# Antibody Fv design against a bacterial polymerase nucleotidyl transferase domain-containing protein

Target sequence: MEKARIELPKDKIADFCKKWKVQEFALFGSVLRDDFMPESDVDVLVDFEPDARRSLLDIGTMVDDLQKIFGREVDLLTRKAVEQSRNYIRRKEILSSIEVVYVA

Starting Fv, numbered sequentially along each chain: VH: DVQLKQSGPGLVQPSQSLSITCTVSGFSLTDDIIHWVRQSPGKGLEWLGVIRTDGSARYNAAFISRLTISKDNSKSQVFFKMNSLQANDTGIYYCGRGDERSSMDYWGQGTSVTVSS VL: DIQMTQTTSSLSASLGDRVTISCRASQDVFIYLNWYQQKPDGTVKLLIYYIINLESGVPSRFSGSGSGTDYSLTISNLEQEDIATYFCQQRFGSQKTFGGGTKLEIK

Backbone model:
Amino acid sequence: MEKARIELPKDKIADFCKKWKVQEFALFGSVLRDDFMPESDVDVLVDFEPDARRSLLDIGTMVDDLQKIFGREVDLLTRKAVEQSRNYIRRKEILSSIEVVYVA
Amino acid sequence: DVQLKQSGPGLVQPSQSLSITCTVSGFSLTDDIIHWVRQSPGKGLEWLGVIRTDGSARYNAAFISRLTISKDNSKSQVFFKMNSLQANDTGIYYCGRGDERSSMDYWGQGTSVTVSS
Amino acid sequence: DIQMTQTTSSLSASLGDRVTISCRASQDVFIYLNWYQQKPDGTVKLLIYYIINLESGVPSRFSGSGSGTDYSLTISNLEQEDIATYFCQQRFGSQKTFGGGTKLEIK
């Protein structure tokens, strides 16, 4: 697992995860690599507790919340959406290179 | 009232530099980011780049060698400069505010740019 | 880069009609799909962000739908002011790309 290239606001991430019933919060993408720049976007993968149900409106609100937490553009993906994606190359890239930041 | 006003309509010399100033009001450049997009007859809408609240910029890879975006927060101005214009750079250039939703919710009026051979 | 395709470049409909404009992405863009309206005078505004969310001030007759690579903008009860060109845009990742646009005309 590669280590994140930014300082993580772990208390705010934990509060976010409790609010939205997220059981696993992970980073992926450039934030885990040497090509990450201070101005780079942050890619986030979340996995929900089994009984959580989230609409597209909820996911949109979650993105807004994360962008306030990180102070920059965030690409939030859910594990379910990534696993159901027909772009199997992108799916493999994401799921094979994550750093877990929070576990419920 | 959110507004983005673009200066410098019109005529641009071929093979020269294009400079556009986007003056914003109703919000602060320390709170919101500014995207640049152009619309051309051959390629439709193209995203060109963004300047963020901290002054860092990111560019479309196709333009990175000749495009500079900068700003002056105290004057509420964003500066767009593109070098070495060619005929296919003809189009309408827009600045637009990016909000917390990472989209362009307010657009400037556009700057029509014609590059003749 | 993710290509966005609007195969219908022009569409005619009558006042009061329900119109659906389609947009296809070359790969999954998840929720990161927006719709813009460009009026004939060139002014552009955001209509919908994150597939379904209406921007403030946008009439409720506009709605968005879709998932994966296939997305739609629907205008119910078409009005004269809806004469415009409609663009989808993806914002997944660092590159932002637009569809070619669908010009809507009233018969």

Every structure and effect described here is a prediction, with no binding measurements behind it.

## Hydrophobic patches and neighbouring loops

Round 1 makes the edit light-chain Ile52→Met, where the isoleucine rests against target Leu56 and Leu57. Predicted affinity falls sharply. The complex can no longer be modelled reliably, which suggests that this leucine pair favors a compact, branched side chain over a long, flexible one.

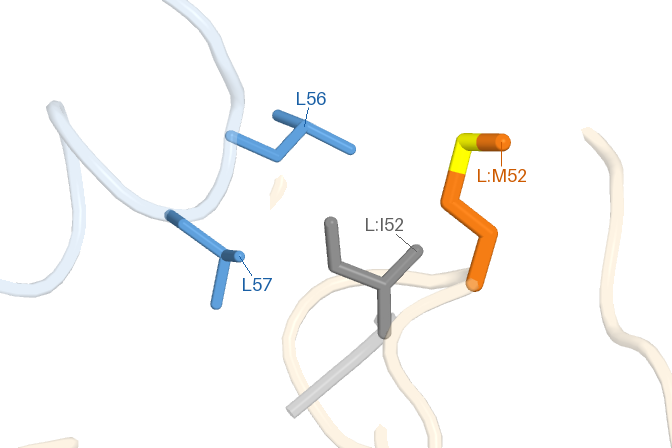
Light-chain Ile52→Met beside target Leu56 and Leu57, with the old side chain gray, the new one orange and target residues blue. These views use one predicted model apiece and draw its polar contacts as dashes; the text follows the consensus of the predictions, so the two can differ.

Round 2 pairs heavy-chain Arg58→Phe with light-chain Gly93→Glu. The arginine lies against target Glu39, and the glycine backbone hydrogen-bonds to target Asp75. The variant ranks far lower, and its position on the target is uncertain. Removing a positive charge and adding a negative one plausibly both clash with this acidic surface, though their effects cannot be separated.

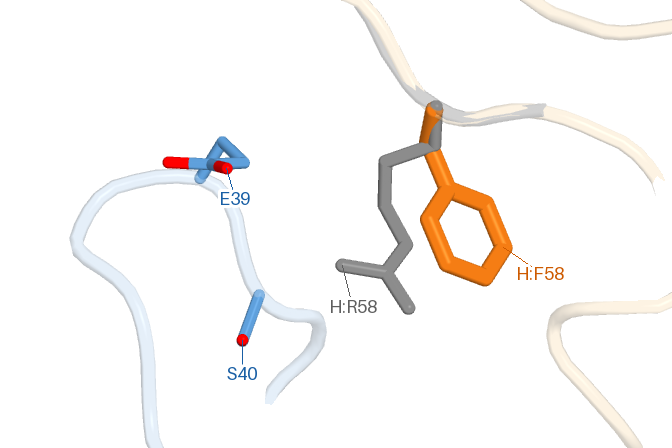
Heavy-chain Arg58→Phe near target Glu39 and Ser40, overlaid on the template's pose.

Round 3 combines heavy-chain Ser102→His with light-chain Asn53→Met and Phe92→Trp. On the target, the serine contacts Glu73, the asparagine grazes Leu57, and the phenylalanine sits against Asp75, Leu77 and Arg90. The set is predicted to be very damaging. No dependable pose emerges; crowding by any of the three larger side chains is possible.

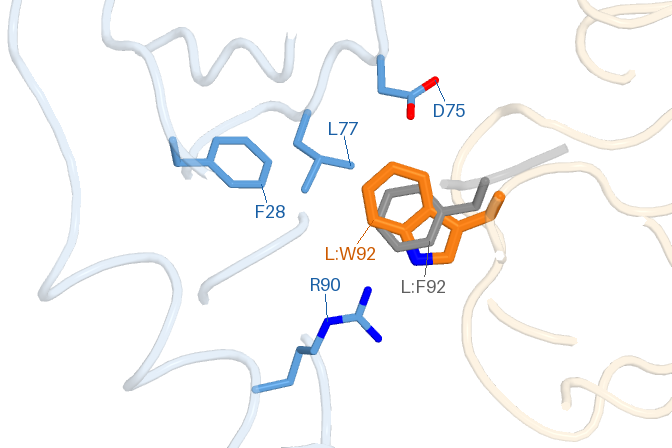
Light-chain Phe92→Trp among target Phe28, Asp75, Leu77 and Arg90.

In round 4, light-chain Gln27→Arg replaces a hydrogen-bond partner of target Asn87. Predicted binding is greatly reduced. The placement is too uncertain to assign contacts, but repulsion from nearby target Arg90 is a reasonable guess.

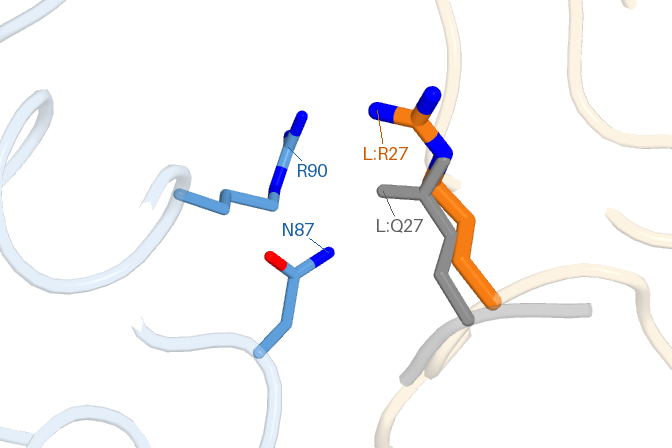
Light-chain Gln27→Arg near target Asn87 and Arg90.

Round 5 changes three light-chain aromatics: Phe30→His, Tyr32→Arg and Phe92→Tyr. Phe30 covers target Leu77, Ala81, Val82 and Ser85. Tyr32 contacts target Val63, Asp75 and Leu76, hydrogen-bonding to the last one's backbone, while Phe92 also borders target Leu77. The design is predicted to bind far worse and has no well-defined pose. All three replacements are more polar, so they may collectively weaken the hydrophobic packing.

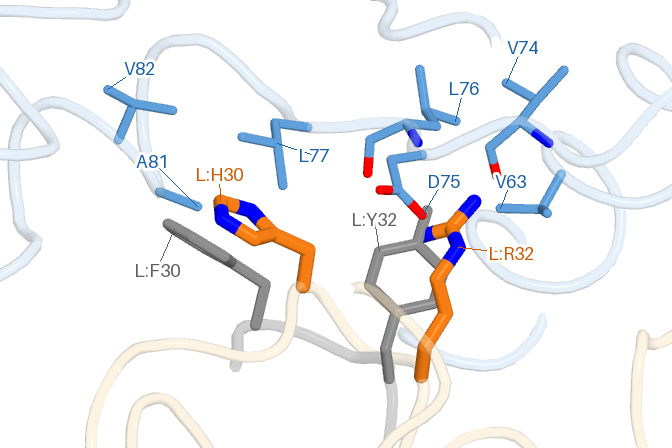
Light-chain Tyr32→Arg and Phe30→His overlaid on the template's pose, near target Val63, Val74 to Leu77, Ala81 and Val82.

Round 6 tries light-chain Gly93→Lys alone, at the backbone hydrogen bond to target Asp75. Predicted affinity falls steeply, and the docking becomes unreliable. Since lysine loses despite the acidic surroundings, as did the glutamate variant of round 2, the likelier requirement is glycine's small size or backbone freedom.

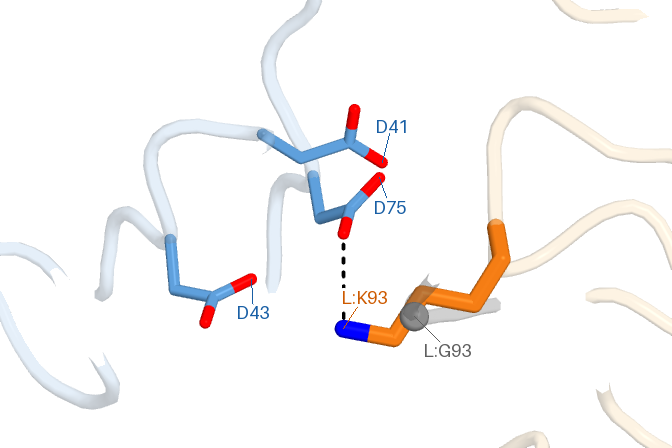
Light-chain Gly93→Lys near target Asp41, Asp43 and Asp75.

## The Glu39 loop, the helix face and the rim

Round 7 introduces heavy-chain Ser56→Met and Ser102→Asn. The first serine only brushes target Glu39, and the second lies against target Glu73. This pair ranks lower. Its contacts cannot be trusted, but small hydroxyl side chains may suit these carboxylates better.

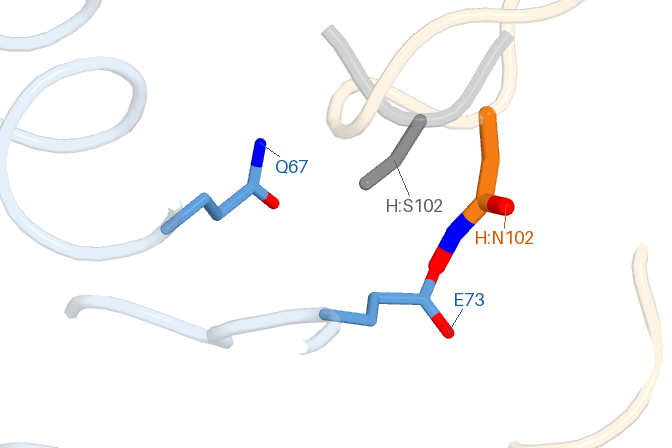
Heavy-chain Ser102→Asn near target Gln67 and Glu73.

Light-chain Asp28→Ser and Ser94→Trp make up round 8; the old residues have marginal contact with target Ser85 and Asp41, respectively. Predicted binding is much reduced, with no credible pose. Such faint contacts do not explain the loss, although tryptophan's bulk next to light-chain Gly93 could disturb that loop.

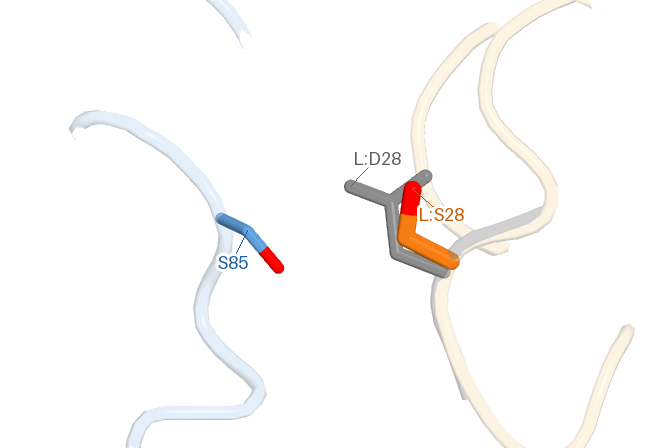
Light-chain Asp28→Ser near target Ser85, overlaid on the template's pose.

Round 9 brings heavy-chain Ser56→Met together with light-chain Asp28→Tyr and Tyr50→Leu. The first two sites skim target Glu39 and Ser85, while Tyr50 lies across target Gly60 and Val63. The combination is predicted to bind much worse, and its orientation is unresolved. Leucine may cover the helix less well than a flat ring, but the other edits could be responsible.

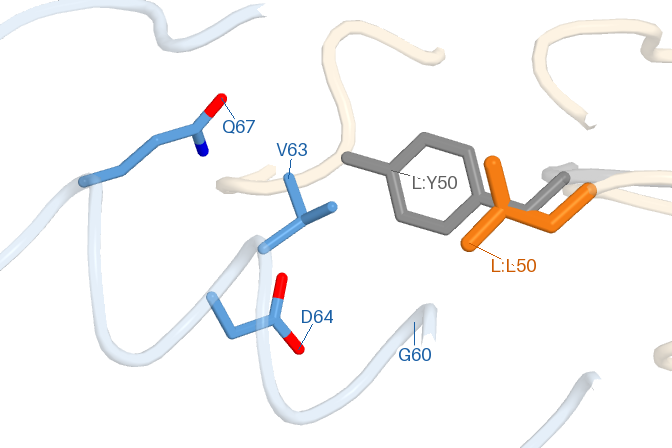
Light-chain Tyr50→Leu facing target Gly60, Val63, Asp64 and Gln67.

Round 10 applies heavy-chain Asp54→Gly and light-chain Asn53→Arg to the starting design, which is still the template. The aspartate has no persistent target contact, and the asparagine just reaches target Leu57. Predicted affinity rises substantially, and this becomes the template.

The Gly54 backbone now hydrogen-bonds to target Glu39, while Arg53 lies along target Leu57 and hydrogen-bonds to its backbone. Heavy-chain Arg52 gains a salt bridge to target Glu73, and heavy-chain Arg58 to target Asp41 and Glu73, though light-chain Tyr32 loses its packing against target Leu76. Relief of acid–acid repulsion and arginine's longer reach may both contribute.

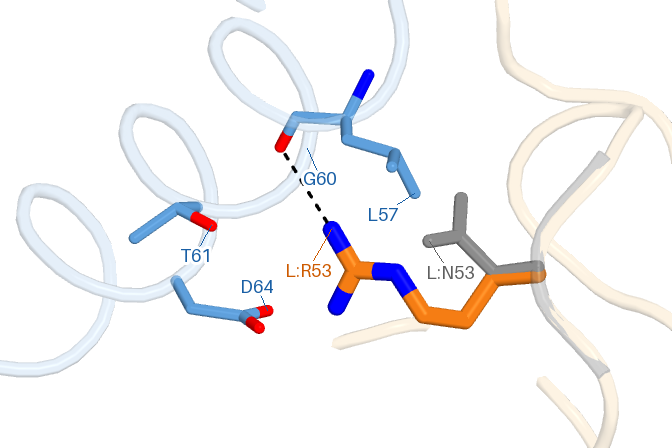
Light-chain Asn53→Arg beside target Leu57, Gly60, Thr61 and Asp64.

## Around target Glu73 and Arg90

Round 11 makes heavy-chain Gly98→Gln and Arg101→His, plus light-chain Ile51→Leu. The glycine has no lasting target contact, the arginine grazes target Asp64 and Gln67, and the isoleucine packs against target Leu56. The set is predicted to be advantageous, and all three edits enter the template.

Gln98 hydrogen-bonds to target Glu73 and His101 to target Asp64, while Leu51 keeps only slight contact with target Leu56. Heavy-chain Ser102 gains a hydrogen bond to target Gln67, and light-chain Tyr32 regains its packing on target Leu76. The new contacts apparently outweigh the losses, which include the bridges from heavy-chain Arg52 and Arg58 to target Glu73.

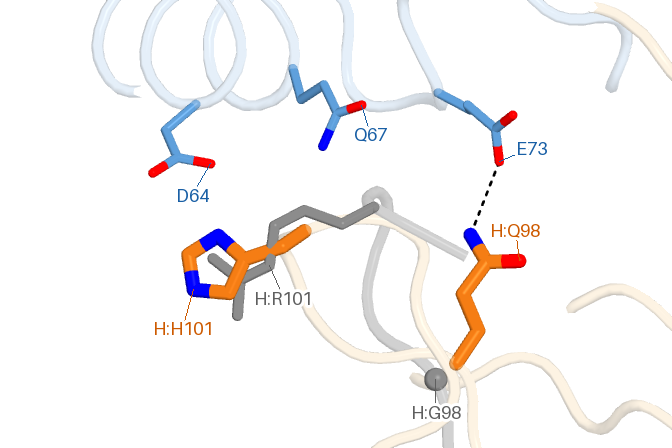
Heavy-chain Arg101→His and Gly98→Gln with target Asp64, Gln67 and Glu73.

Round 12 tests light-chain Gln27→Met, where the glutamine now has only glancing contact with target Asn87 and Arg90. Predicted binding is essentially unchanged, so the template keeps glutamine. Methionine packs against target Arg90. Taken with round 4, on an earlier template, this suggests that the site accepts neutral side chains more readily than a positive one.

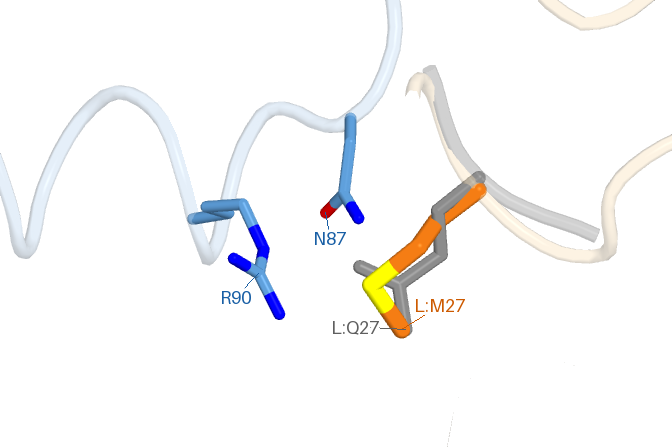
Light-chain Gln27→Met beside target Asn87 and Arg90.

In round 13, light-chain Lys96→Arg alters a salt-bridge partner of target Glu73. The variant ranks higher and takes over as the template. The bridge persists, and light-chain Gln27 gains packing against target Arg90. Arginine's broad guanidinium group may engage the carboxylate with better geometry than lysine's amine.

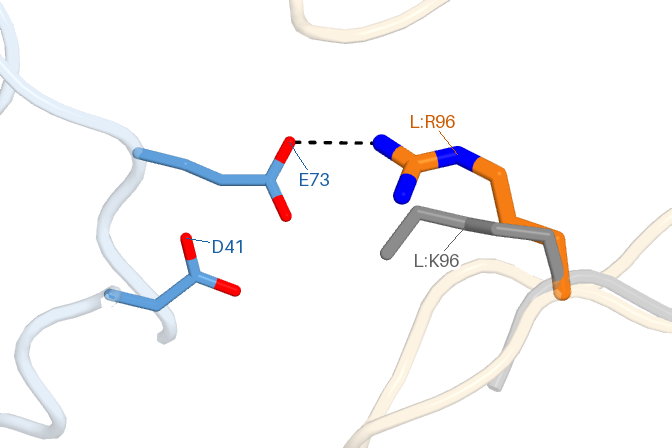
Light-chain Lys96→Arg near target Asp41 and Glu73.

Round 14 combines heavy-chain Gly54→His and Ser102→Arg with light-chain Tyr50→Lys. Gly54 hydrogen-bonds to target Glu39, and Ser102 to target Gln67 and Glu73. Tyr50 covers target Gly60, Val63 and Asp64, hydrogen-bonding to the aspartate. Predicted affinity falls a long way, and no stable placement is found. Added positive charge seems unable to make up for changes in shape at these sites.

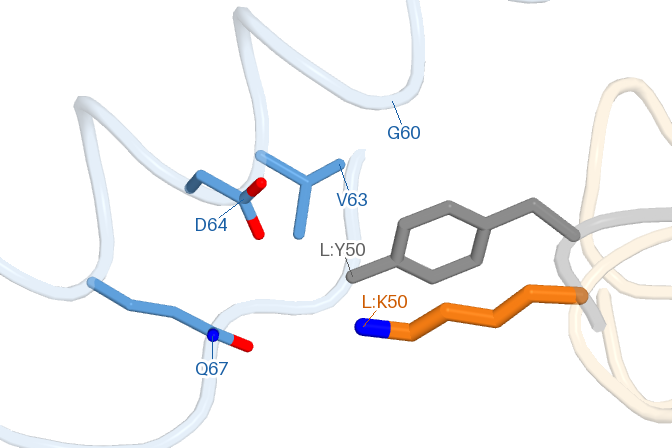
Light-chain Tyr50→Lys facing target Gly60, Val63, Asp64 and Gln67.

Round 15 makes heavy-chain Gly54→Asp with light-chain Phe30→Trp and Tyr32→Asn. Gly54 bonds to target Glu39, Phe30 contacts target Leu77 and Ala81, and Tyr32 spans target Val63, Asp75 and Leu76. The result ranks far lower and is not kept.

Asp54 holds no consistent contact, Trp30 touches target Leu77 and Arg90, and Asn32 scarcely reaches target Asp75. Heavy-chain Ser56 also loses its hydrogen bond to target Glu39, and light-chain Arg91 its packing against target Glu73. Losing both the tyrosine's contacts and the bonds to Glu39 probably explains much of the drop.

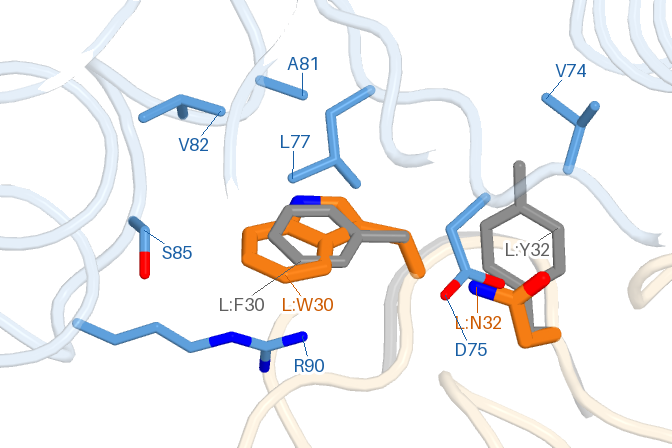
Light-chain Phe30→Trp and Tyr32→Asn near target Val74, Asp75, Leu77, Ala81, Val82, Ser85 and Arg90.

## The whole interface

The best design comes from round 13 and ranks far higher than the start, with a confidently modelled interface. It carries heavy-chain Asp54→Gly, Gly98→Gln and Arg101→His, and light-chain Ile51→Leu, Asn53→Arg and Lys96→Arg.

Final sequence: VH: DVQLKQSGPGLVQPSQSLSITCTVSGFSLTDDIIHWVRQSPGKGLEWLGVIRTGGSARYNAAFISRLTISKDNSKSQVFFKMNSLQANDTGIYYCGRQDEHSSMDYWGQGTSVTVSS VL: DIQMTQTTSSLSASLGDRVTISCRASQDVFIYLNWYQQKPDGTVKLLIYYLIRLESGVPSRFSGSGSGTDYSLTISNLEQEDIATYFCQQRFGSQRTFGGGTKLEIK

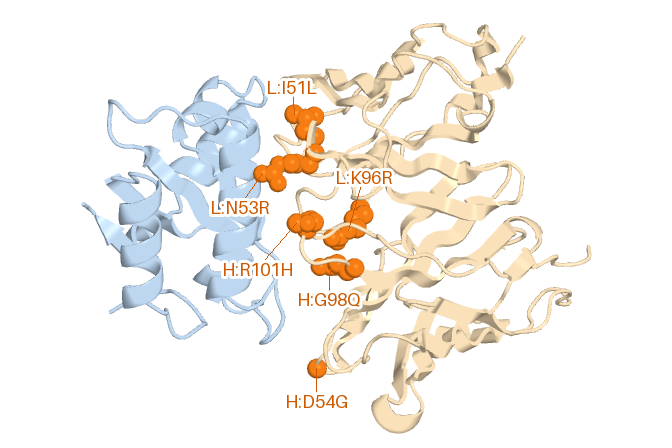
The final complex, with the target pale blue, the binder pale orange and side chains that differ from the start as orange spheres.

The predictions favor a light chain that covers the target's hydrophobic patches: Ile52 on target Leu56 and Leu57, Tyr50 and Tyr32 around target Val63, and Phe30 and Phe92 around target Leu77. Light-chain Arg53 extends this surface, hydrogen-bonding to target Leu57 and Thr61.

The acidic regions favor well-placed donors. Target Glu73 takes light-chain Arg91 and Arg96 and heavy-chain Gln98 and Ser102. Target Asp64 takes heavy-chain His101 and light-chain Tyr50, and target Glu39 takes heavy-chain Arg52, Gly54 and Ser56. Light-chain Gly93 is best left in place against target Asp75.

The clearest edits to avoid, each predicted to be damaging alone, are light-chain Ile52→Met, Gln27→Arg and Gly93→Lys. The predictions also disfavor replacing the contacting aromatics, enlarging heavy-chain Ser102 or restoring the acid at heavy-chain position 54, although that evidence comes only from combined edits.